The target is a putative DNA repair protein from Escherichia coli.

Target sequence: MNRTEVHPREVIKRALYHNAAAVVLAHNHPSGEVTPSKADRLITERLVQALGLVDIRVPDHLIVGGSQVFSFAEHGLL

Starting antibody Fv, numbered sequentially along each chain: VH: QVQLVQSGAEVKKPGASVKVSCKAFGYTFTDHTIHWVRQAPGQGLEWVGWINPYTGATNYAQKFQGRVTMTRDTSISTAYMELSRLRSDDTAVYYCARKVGGFGRFTIWGQGTMVTVSS VL: DIQMTQSPSSVSASVGDRVTIACRASESIRDWLNWYQQRPGKAPQLLIYAADLLESGVPSRFSGSGSGTDFTLTINSLQPEDFATYYCQQTFSSPYTFGGGTKLEIK

Co-folded model of the target and the binder:
Amino acid sequence: MNRTEVHPREVIKRALYHNAAAVVLAHNHPSGEVTPSKADRLITERLVQALGLVDIRVPDHLIVGGSQVFSFAEHGLL
Amino acid sequence: QVQLVQSGAEVKKPGASVKVSCKAFGYTFTDHTIHWVRQAPGQGLEWVGWINPYTGATNYAQKFQGRVTMTRDTSISTAYMELSRLRSDDTAVYYCARKVGGFGRFTIWGQGTMVTVSS
Amino acid sequence: DIQMTQSPSSVSASVGDRVTIACRASESIRDWLNWYQQRPGKAPQLLIYAADLLESGVPSRFSGSGSGTDFTLTINSLQPEDFATYYCQQTFSSPYTFGGGTKLEIK
């Protein structure tokens, strides 16, 4: 199966389309494991940098798995 | 040019309080969490806590819970750490540091503030 | 709290040597480990993050490895500016604890 990668260009397009001043990032882990992978942390950094170039804040990134949530902001990561 | 500039050295008696400031330059202050780390003379680094400058939310190491208060003033891009009921083993250099990205790494550090607690 | 144990506490080495510094976590921190260099009287400077990623501007003679509980920092071909104290830090779980440090001295 092809792996789907998050594309900063598409995130920026959606944020600009909705005239957003800030975006909260979110994605789910169907396994229920909410601890961010290295890939999750890399894409978070990349998205924050990209959105910052167009003056869009990223106050948090949430990983959801079942009833559990990981917040980057609550862990002091953003 | 991104930098963090801290207040000057302080000398305190046991039982007093100290408030250290950390002023941000060259970036949007509210966009990045500020962490505080201390280092006693000749010793290692010890994490104290963080503040989210946008929300004011804080997280403290349990060792400091009840004695440390972290605040900020967004109008002057400044974070503060106040430590109360000082003891001689609170003597240390106190650093503020800014995290970058999603890895919890400290890439920008203040110059440090020496706090000396002597009886 | 996750305890971080560094070894050795000090190392004497010569310019050109290879040095390895170890860091052990009291429980798994996956790859959530950073390495810092501190010269006397200066704030720490980041070298390695996420166990093995080199920070921009850091010389390639520095490398990191490990996952879970056991981590190493390797300095290939020591230079005079590398004589400093090195700290590991876990960022997996608050409080974000540091190792006790490894002082690298000229000999």

Every structure and binding outcome we discuss is a computational prediction, and none has been measured.

## Round 1: H:Gly102

We begin in CDR-H3, with phenylalanine in place of H:Gly102. This variant shows reduced predicted binding, so the starting design remains our reference, the best so far.

H: and L: mark the antibody's heavy and light chains, and target residues go unprefixed. The glycine only grazes Arg41, Glu45, Phe72 and Leu77. With phenylalanine, the model cannot place the antibody reliably, which suggests there is little room for a ring.

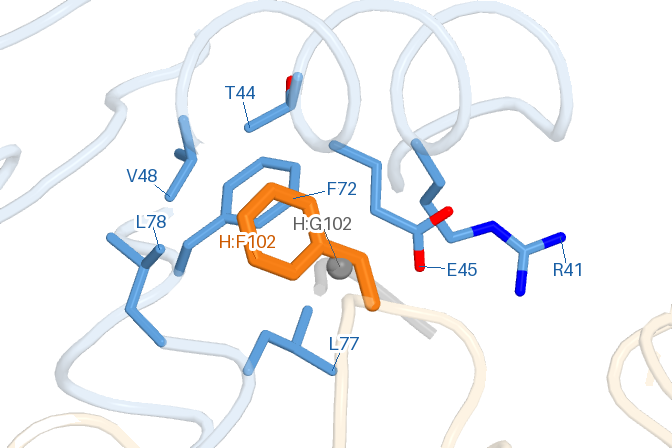
Phenylalanine (orange) in place of H:Gly102 (gray), with target residues including Arg41, Glu45, Phe72 and Leu77 in blue. Throughout, dashed lines are the polar contacts of just the one model drawn; the text goes by what most predictions agree on, which may be fewer bonds.

## Round 2: L:Trp32 and L:Leu53

Next come arginine in place of L:Trp32 and valine in place of L:Leu53. From what the model says, the pair likely diminishes binding greatly, and we keep the reference.

The CDR-L1 tryptophan lies against Thr35, Pro36, Arg41 and Leu77, while the CDR-L2 leucine rests on Lys38. The variant has no convincing bound arrangement. A positive charge near Arg41 and Lys38 could be repelled, but we cannot separate the mutations.

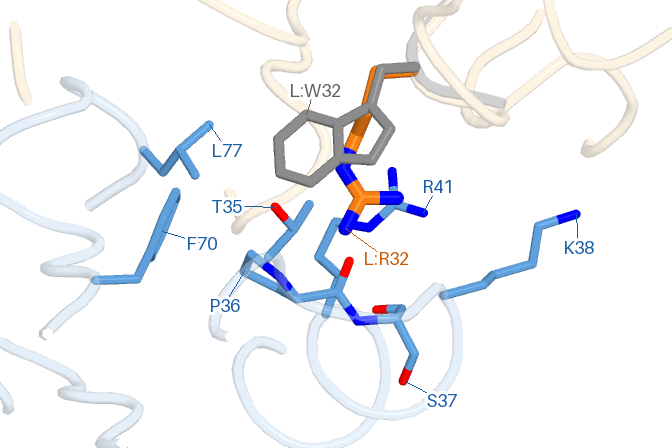
Arginine in place of L:Trp32, overlaid on the reference pose, near target Thr35, Pro36, Lys38, Arg41 and Leu77.

## Round 3: H:Trp50 and L:Trp32

Now take glutamine in place of H:Trp50 with tyrosine in place of L:Trp32. This variant is expected to bind more weakly than the reference, and is set aside.

H:Trp50, in CDR-H2, covers Gly76, where the lack of a side chain lets a flat ring approach the backbone. Both mutations shrink a broad aromatic surface, so either might cost packing, though the modelled complex is too uncertain to tell.

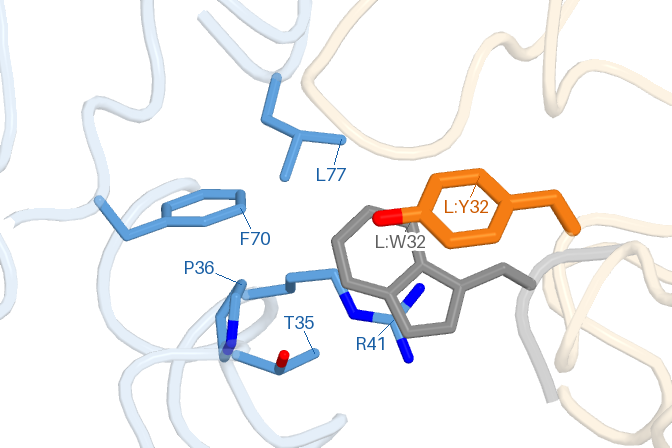
Tyrosine in place of L:Trp32, beside target Thr35, Pro36, Arg41 and Leu77.

## Round 4: H:Thr33

Putting serine in place of H:Thr33 leaves the reference's predicted grip on the target about the same, so threonine stays.

This CDR-H1 threonine hydrogen-bonds to the backbone of Leu78, the target's last residue. Serine keeps the hydroxyl and that bond, reaches the Gly76 backbone too, and adds a main-chain bond with Leu78. Notice that extra hydrogen bonds need not bring a gain.

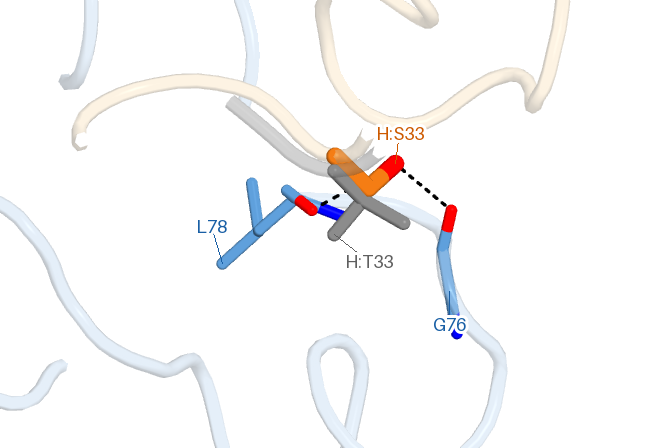
Serine in place of H:Thr33, with target Gly76 and Leu78.

## Round 5: L:Trp32

Here we have aspartate in place of L:Trp32. The direction of predicted binding is steeply downward, and the reference stands.

No dependable pose emerges, but this time the position is tested alone. A short, charged side chain presumably cannot replace the ring's packing across Thr35, Pro36, Arg41 and Leu77, even with a positive partner nearby. That reading also fits the variants carrying arginine and tyrosine.

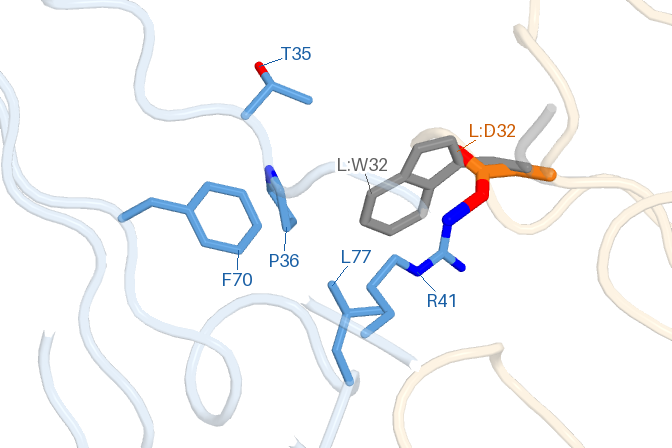
Aspartate in place of L:Trp32, among target Thr35, Pro36, Arg41, Phe70 and Leu77.

## Round 6: H:Gly101

Taken on its own, alanine in place of H:Gly101 appears to favor binding in the model, and this variant becomes the reference.

The CDR-H3 glycine merely brushes Glu45, Leu77 and Leu78. Alanine settles against Val48 and Leu78, and the neighboring H:Val100 now leans on Glu45. The added methyl group probably fills a small hydrophobic gap, and it may also steady the loop.

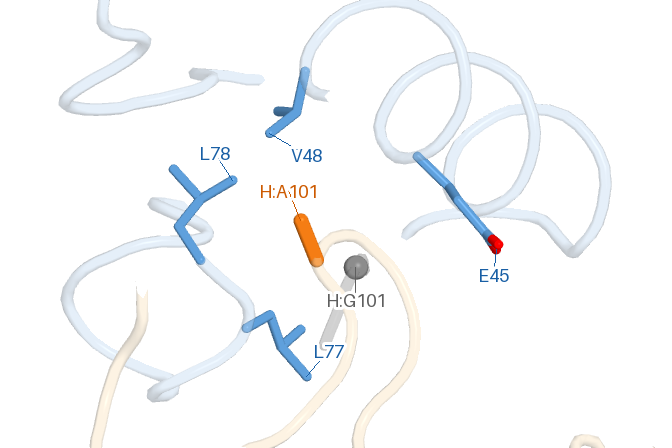
Alanine in place of H:Gly101, near target Glu45, Val48, Leu77 and Leu78.

## Round 7: H:Thr33

The variant with asparagine in place of H:Thr33 shows essentially unchanged predicted binding, and we do not carry it forward.

Threonine's hydrogen bonding to the Leu78 backbone disappears, and asparagine makes only glancing contact with Gly76 and Leu78. That bonding seems to contribute little in this setting, perhaps because water can satisfy the same groups.

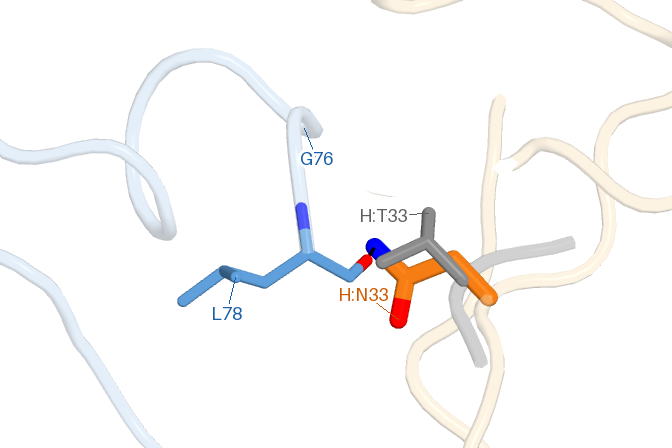
Asparagine in place of H:Thr33, beside target Gly76 and Leu78.

## Round 8: H:Gly104

According to the model, isoleucine in place of H:Gly104 likely enhances binding. It joins H:Ala101 in the reference.

Where this CDR-H3 glycine hardly reaches Leu77, isoleucine packs against both Gly76 and Leu77. The surroundings shift as well: L:Asp31 and L:Ala50 close in on Lys38, and L:Leu53 on Leu42, while H:Ala101 loses its packing with Leu78, and H:Phe103 with Lys38. Burying more of the target's hydrophobic tail plausibly explains the net gain.

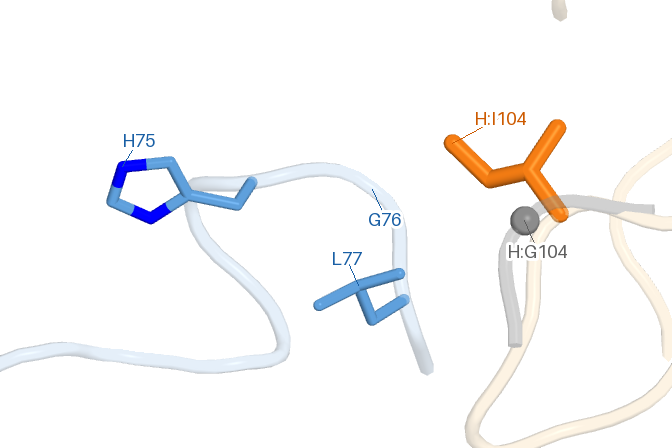
Isoleucine in place of H:Gly104, with target His75, Gly76 and Leu77.

## Round 9: L:Asp31 and L:Phe92

Consider glutamate in place of L:Asp31 together with threonine in place of L:Phe92. We expect weaker binding than the reference, and neither mutation is kept.

The CDR-L1 aspartate forms salt bridges with Lys38 and Arg41. Glutamate, equally charged but longer, only skims Lys38. In CDR-L3, threonine loses phenylalanine's faint contact with Thr35. Meanwhile L:Arg30 lets go of Glu33 and Thr35, and L:Trp32 trades Pro36 for Lys38. A disturbed charge network is a likely cause, though either mutation could contribute.

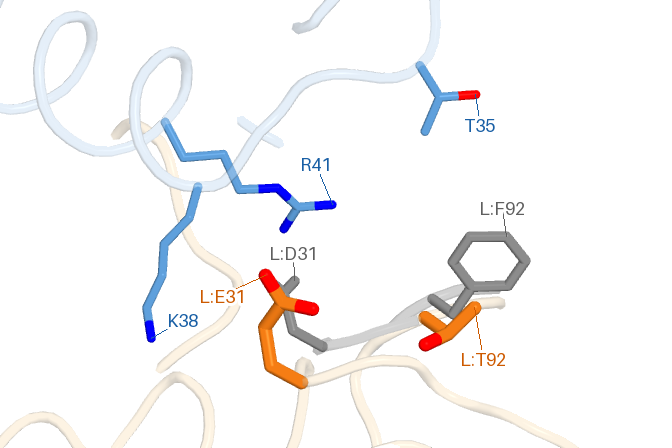
Glutamate in place of L:Asp31 and threonine in place of L:Phe92, near target Thr35, Lys38 and Arg41.

## Round 10: H:Gly102

Introducing tyrosine in place of H:Gly102 greatly loosens the predicted grip on the target, so glycine remains.

In the current reference, this glycine makes a main-chain hydrogen bond with Leu77. Tyrosine, like phenylalanine earlier, leaves us without a trustworthy pose. With the backbones so close, an aromatic ring probably forces the partners apart.

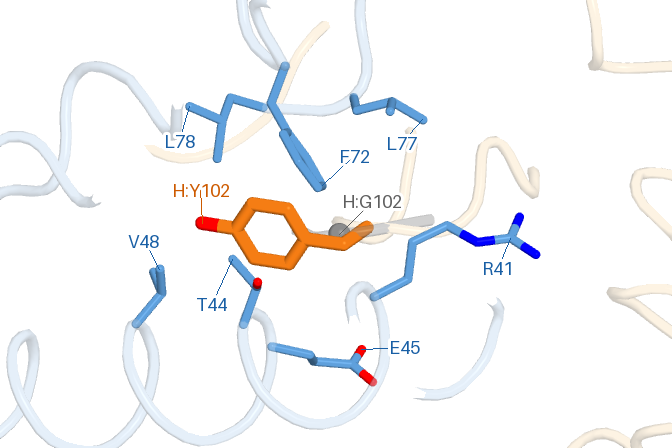
Tyrosine in place of H:Gly102, among target Arg41, Glu45, Val48, Phe72 and Leu77.

## Round 11: H:Asn52

What about valine in place of H:Asn52? In short, predicted binding moves in neither direction, and the reference holds.

This CDR-H2 asparagine scarcely meets Leu78, and valine finds no lasting contact. The position seems peripheral enough that exchanging a polar side chain for a hydrophobic one matters little.

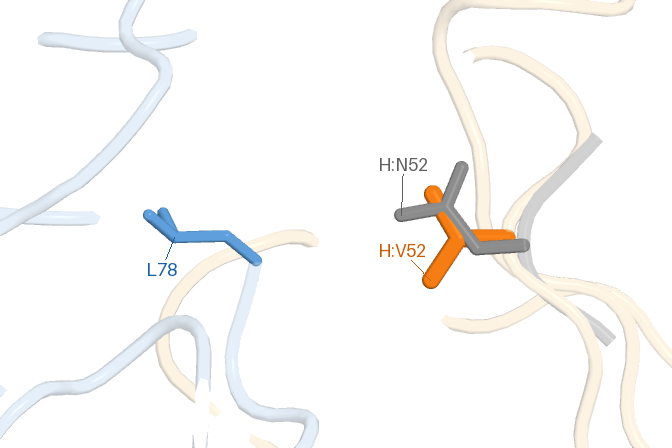
Valine in place of H:Asn52, with target Leu78.

## Round 12: H:Thr33

By itself, glutamine in place of H:Thr33 appears neutral for computed binding, leaving the reference as it is.

By now the threonine has only marginal contact with Leu78. The longer glutamine lies against Gly76 and Leu78 and hydrogen-bonds to the Leu78 backbone. These added contacts do not explain the flat result, although it matches the tolerance we saw for serine and asparagine.

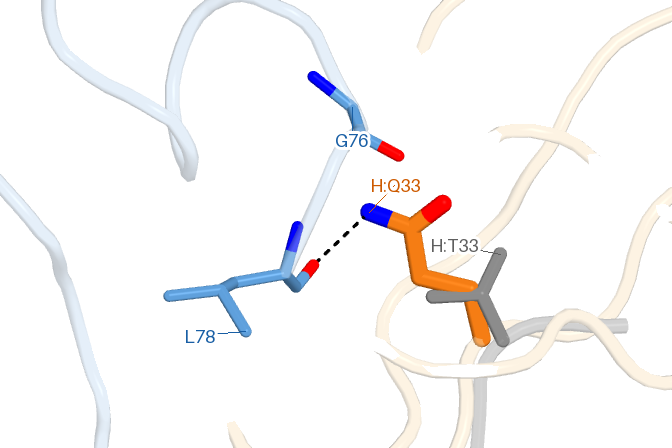
Glutamine in place of H:Thr33, next to target Gly76 and Leu78.

## Round 13: H:Ile104

The variant with phenylalanine in place of H:Ile104 shows reduced binding in the prediction, so we retain isoleucine.

Phenylalanine still meets Leu77 but gives up the packing against Gly76. Both side chains are hydrophobic, so the difference is probably shape, with a branched aliphatic group following this surface better than a rigid ring.

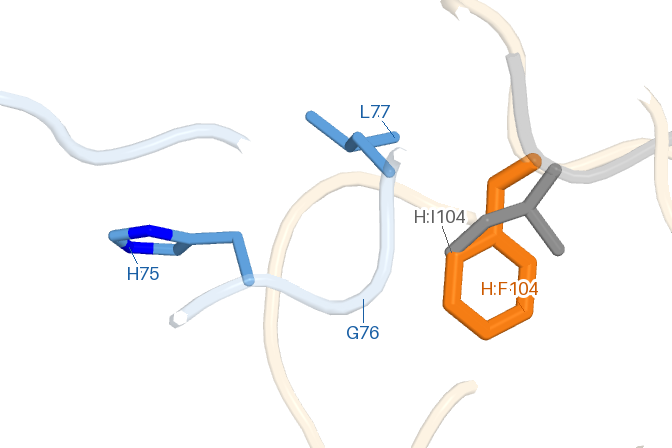
Phenylalanine in place of H:Ile104, beside target His75, Gly76 and Leu77.

## Round 14: H:Ala101

From what the model says, valine in place of H:Ala101 likely diminishes binding. Alanine stays in the reference.

Both residues rest on Val48, so the contacts alone offer no explanation. Since alanine fares better than both glycine and valine, we can infer that the site suits a methyl group and that branching may crowd it or strain the loop.

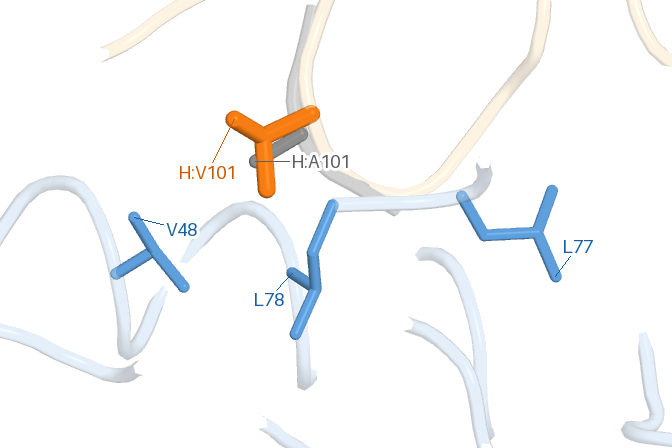
Valine in place of H:Ala101, near target Val48, Leu77 and Leu78.

## Round 15: H:Thr33 and H:Lys99

Now we have asparagine in place of H:Thr33 with serine in place of H:Lys99. This variant is expected to bind more strongly than the reference, and both mutations go forward.

The CDR-H3 lysine lies along Leu77 and Leu78, whereas serine just grazes Gly76. Asparagine turns threonine's slight touch on Leu78 into hydrogen bonds with the backbones of Gly76 and Leu78. Perhaps removing the long lysine gives the amide room. Asparagine alone is neutral on an earlier reference and serine is untested alone, so we credit the pair.

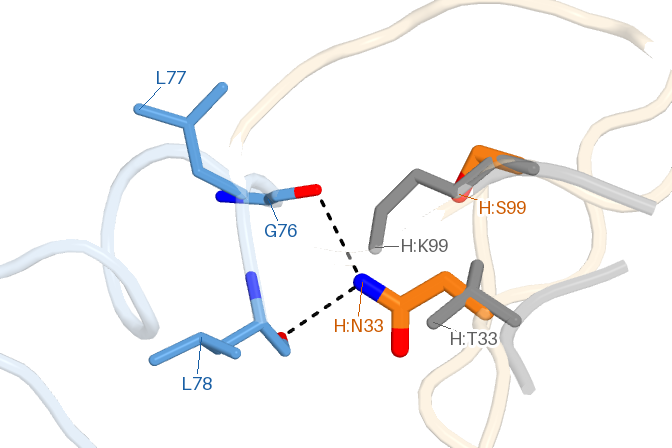
Serine in place of H:Lys99 and asparagine in place of H:Thr33, with target Gly76, Leu77 and Leu78.

## Round 16: H:Tyr54 and H:Ile104

Giving the reference glutamine in place of H:Tyr54 and tyrosine in place of H:Ile104 loosens its modelled grip, and neither is adopted.

H:Tyr54, in CDR-H2, packs against Arg57 and hydrogen-bonds to it, while glutamine hardly reaches it. H:Tyr104 keeps Gly76 and Leu77, adding packing with His75 and a hydrogen bond to its backbone. H:Trp50 also gains contact with His75, but L:Tyr96 loses its bond there. The cost could come from releasing Arg57, from another ring at H:104, or both.

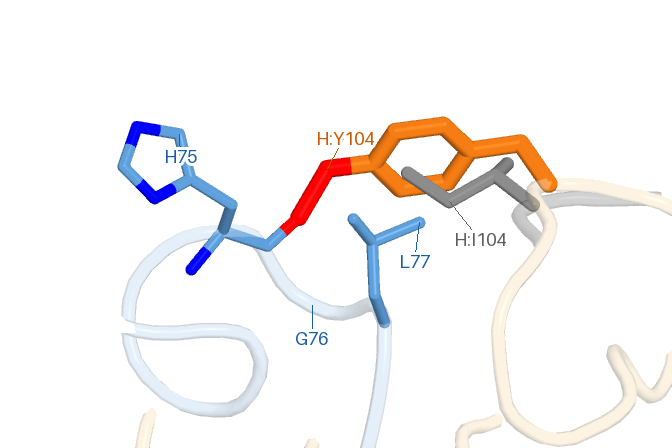
Tyrosine in place of H:Ile104, near target His75, Gly76 and Leu77.

## What the predictions favor

The best design in this series comes from round 15. It carries H:Asn33, H:Ser99, H:Ala101 and H:Ile104, has a confidently modelled interface, and is predicted to bind far better than the start.

Its sequence: VH: QVQLVQSGAEVKKPGASVKVSCKAFGYTFTDHNIHWVRQAPGQGLEWVGWINPYTGATNYAQKFQGRVTMTRDTSISTAYMELSRLRSDDTAVYYCARSVAGFIRFTIWGQGTMVTVSS VL: DIQMTQSPSSVSASVGDRVTIACRASESIRDWLNWYQQRPGKAPQLLIYAADLLESGVPSRFSGSGSGTDFTLTINSLQPEDFATYYCQQTFSSPYTFGGGTKLEIK

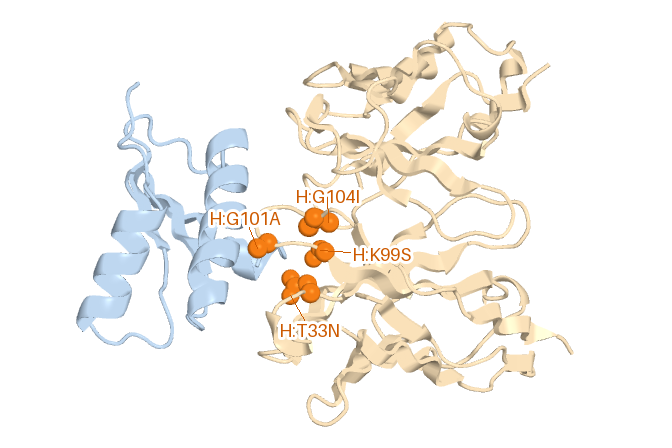
The whole final complex, with the target pale blue, the antibody pale orange and side chains that differ from the start as orange spheres.

So what does this target want? Around its tail, Gly76 to Leu78, the predictions favor carefully sized side chains: alanine at H:101 against nearby Val48, glycine at H:102 for a close backbone approach, and isoleucine at H:104 over Gly76 and Leu77. They also favor H:Asn33 bonding to the tail's backbone when paired with H:Ser99. H:Trp50 covers Gly76, L:Tyr96 bonds to the His75 backbone, and H:Tyr54 holds Arg57.

From Glu33 to Glu45, they favor a broad tryptophan ring at L:32 amid complementary charges: L:Arg30 for Glu33, L:Asp31 for Lys38 and Arg41, L:Asp52 for Lys38, and H:Arg105 for Glu45. H:Phe103 and L:Leu53 add hydrophobic packing on Leu42. Of this group, only L:Trp32 is tested alone.

H:Asn52 looks replaceable, at least by valine. The predictions argue against aromatic rings at H:102 or H:104, valine at H:101, and, emphatically, a charged residue in place of L:Trp32.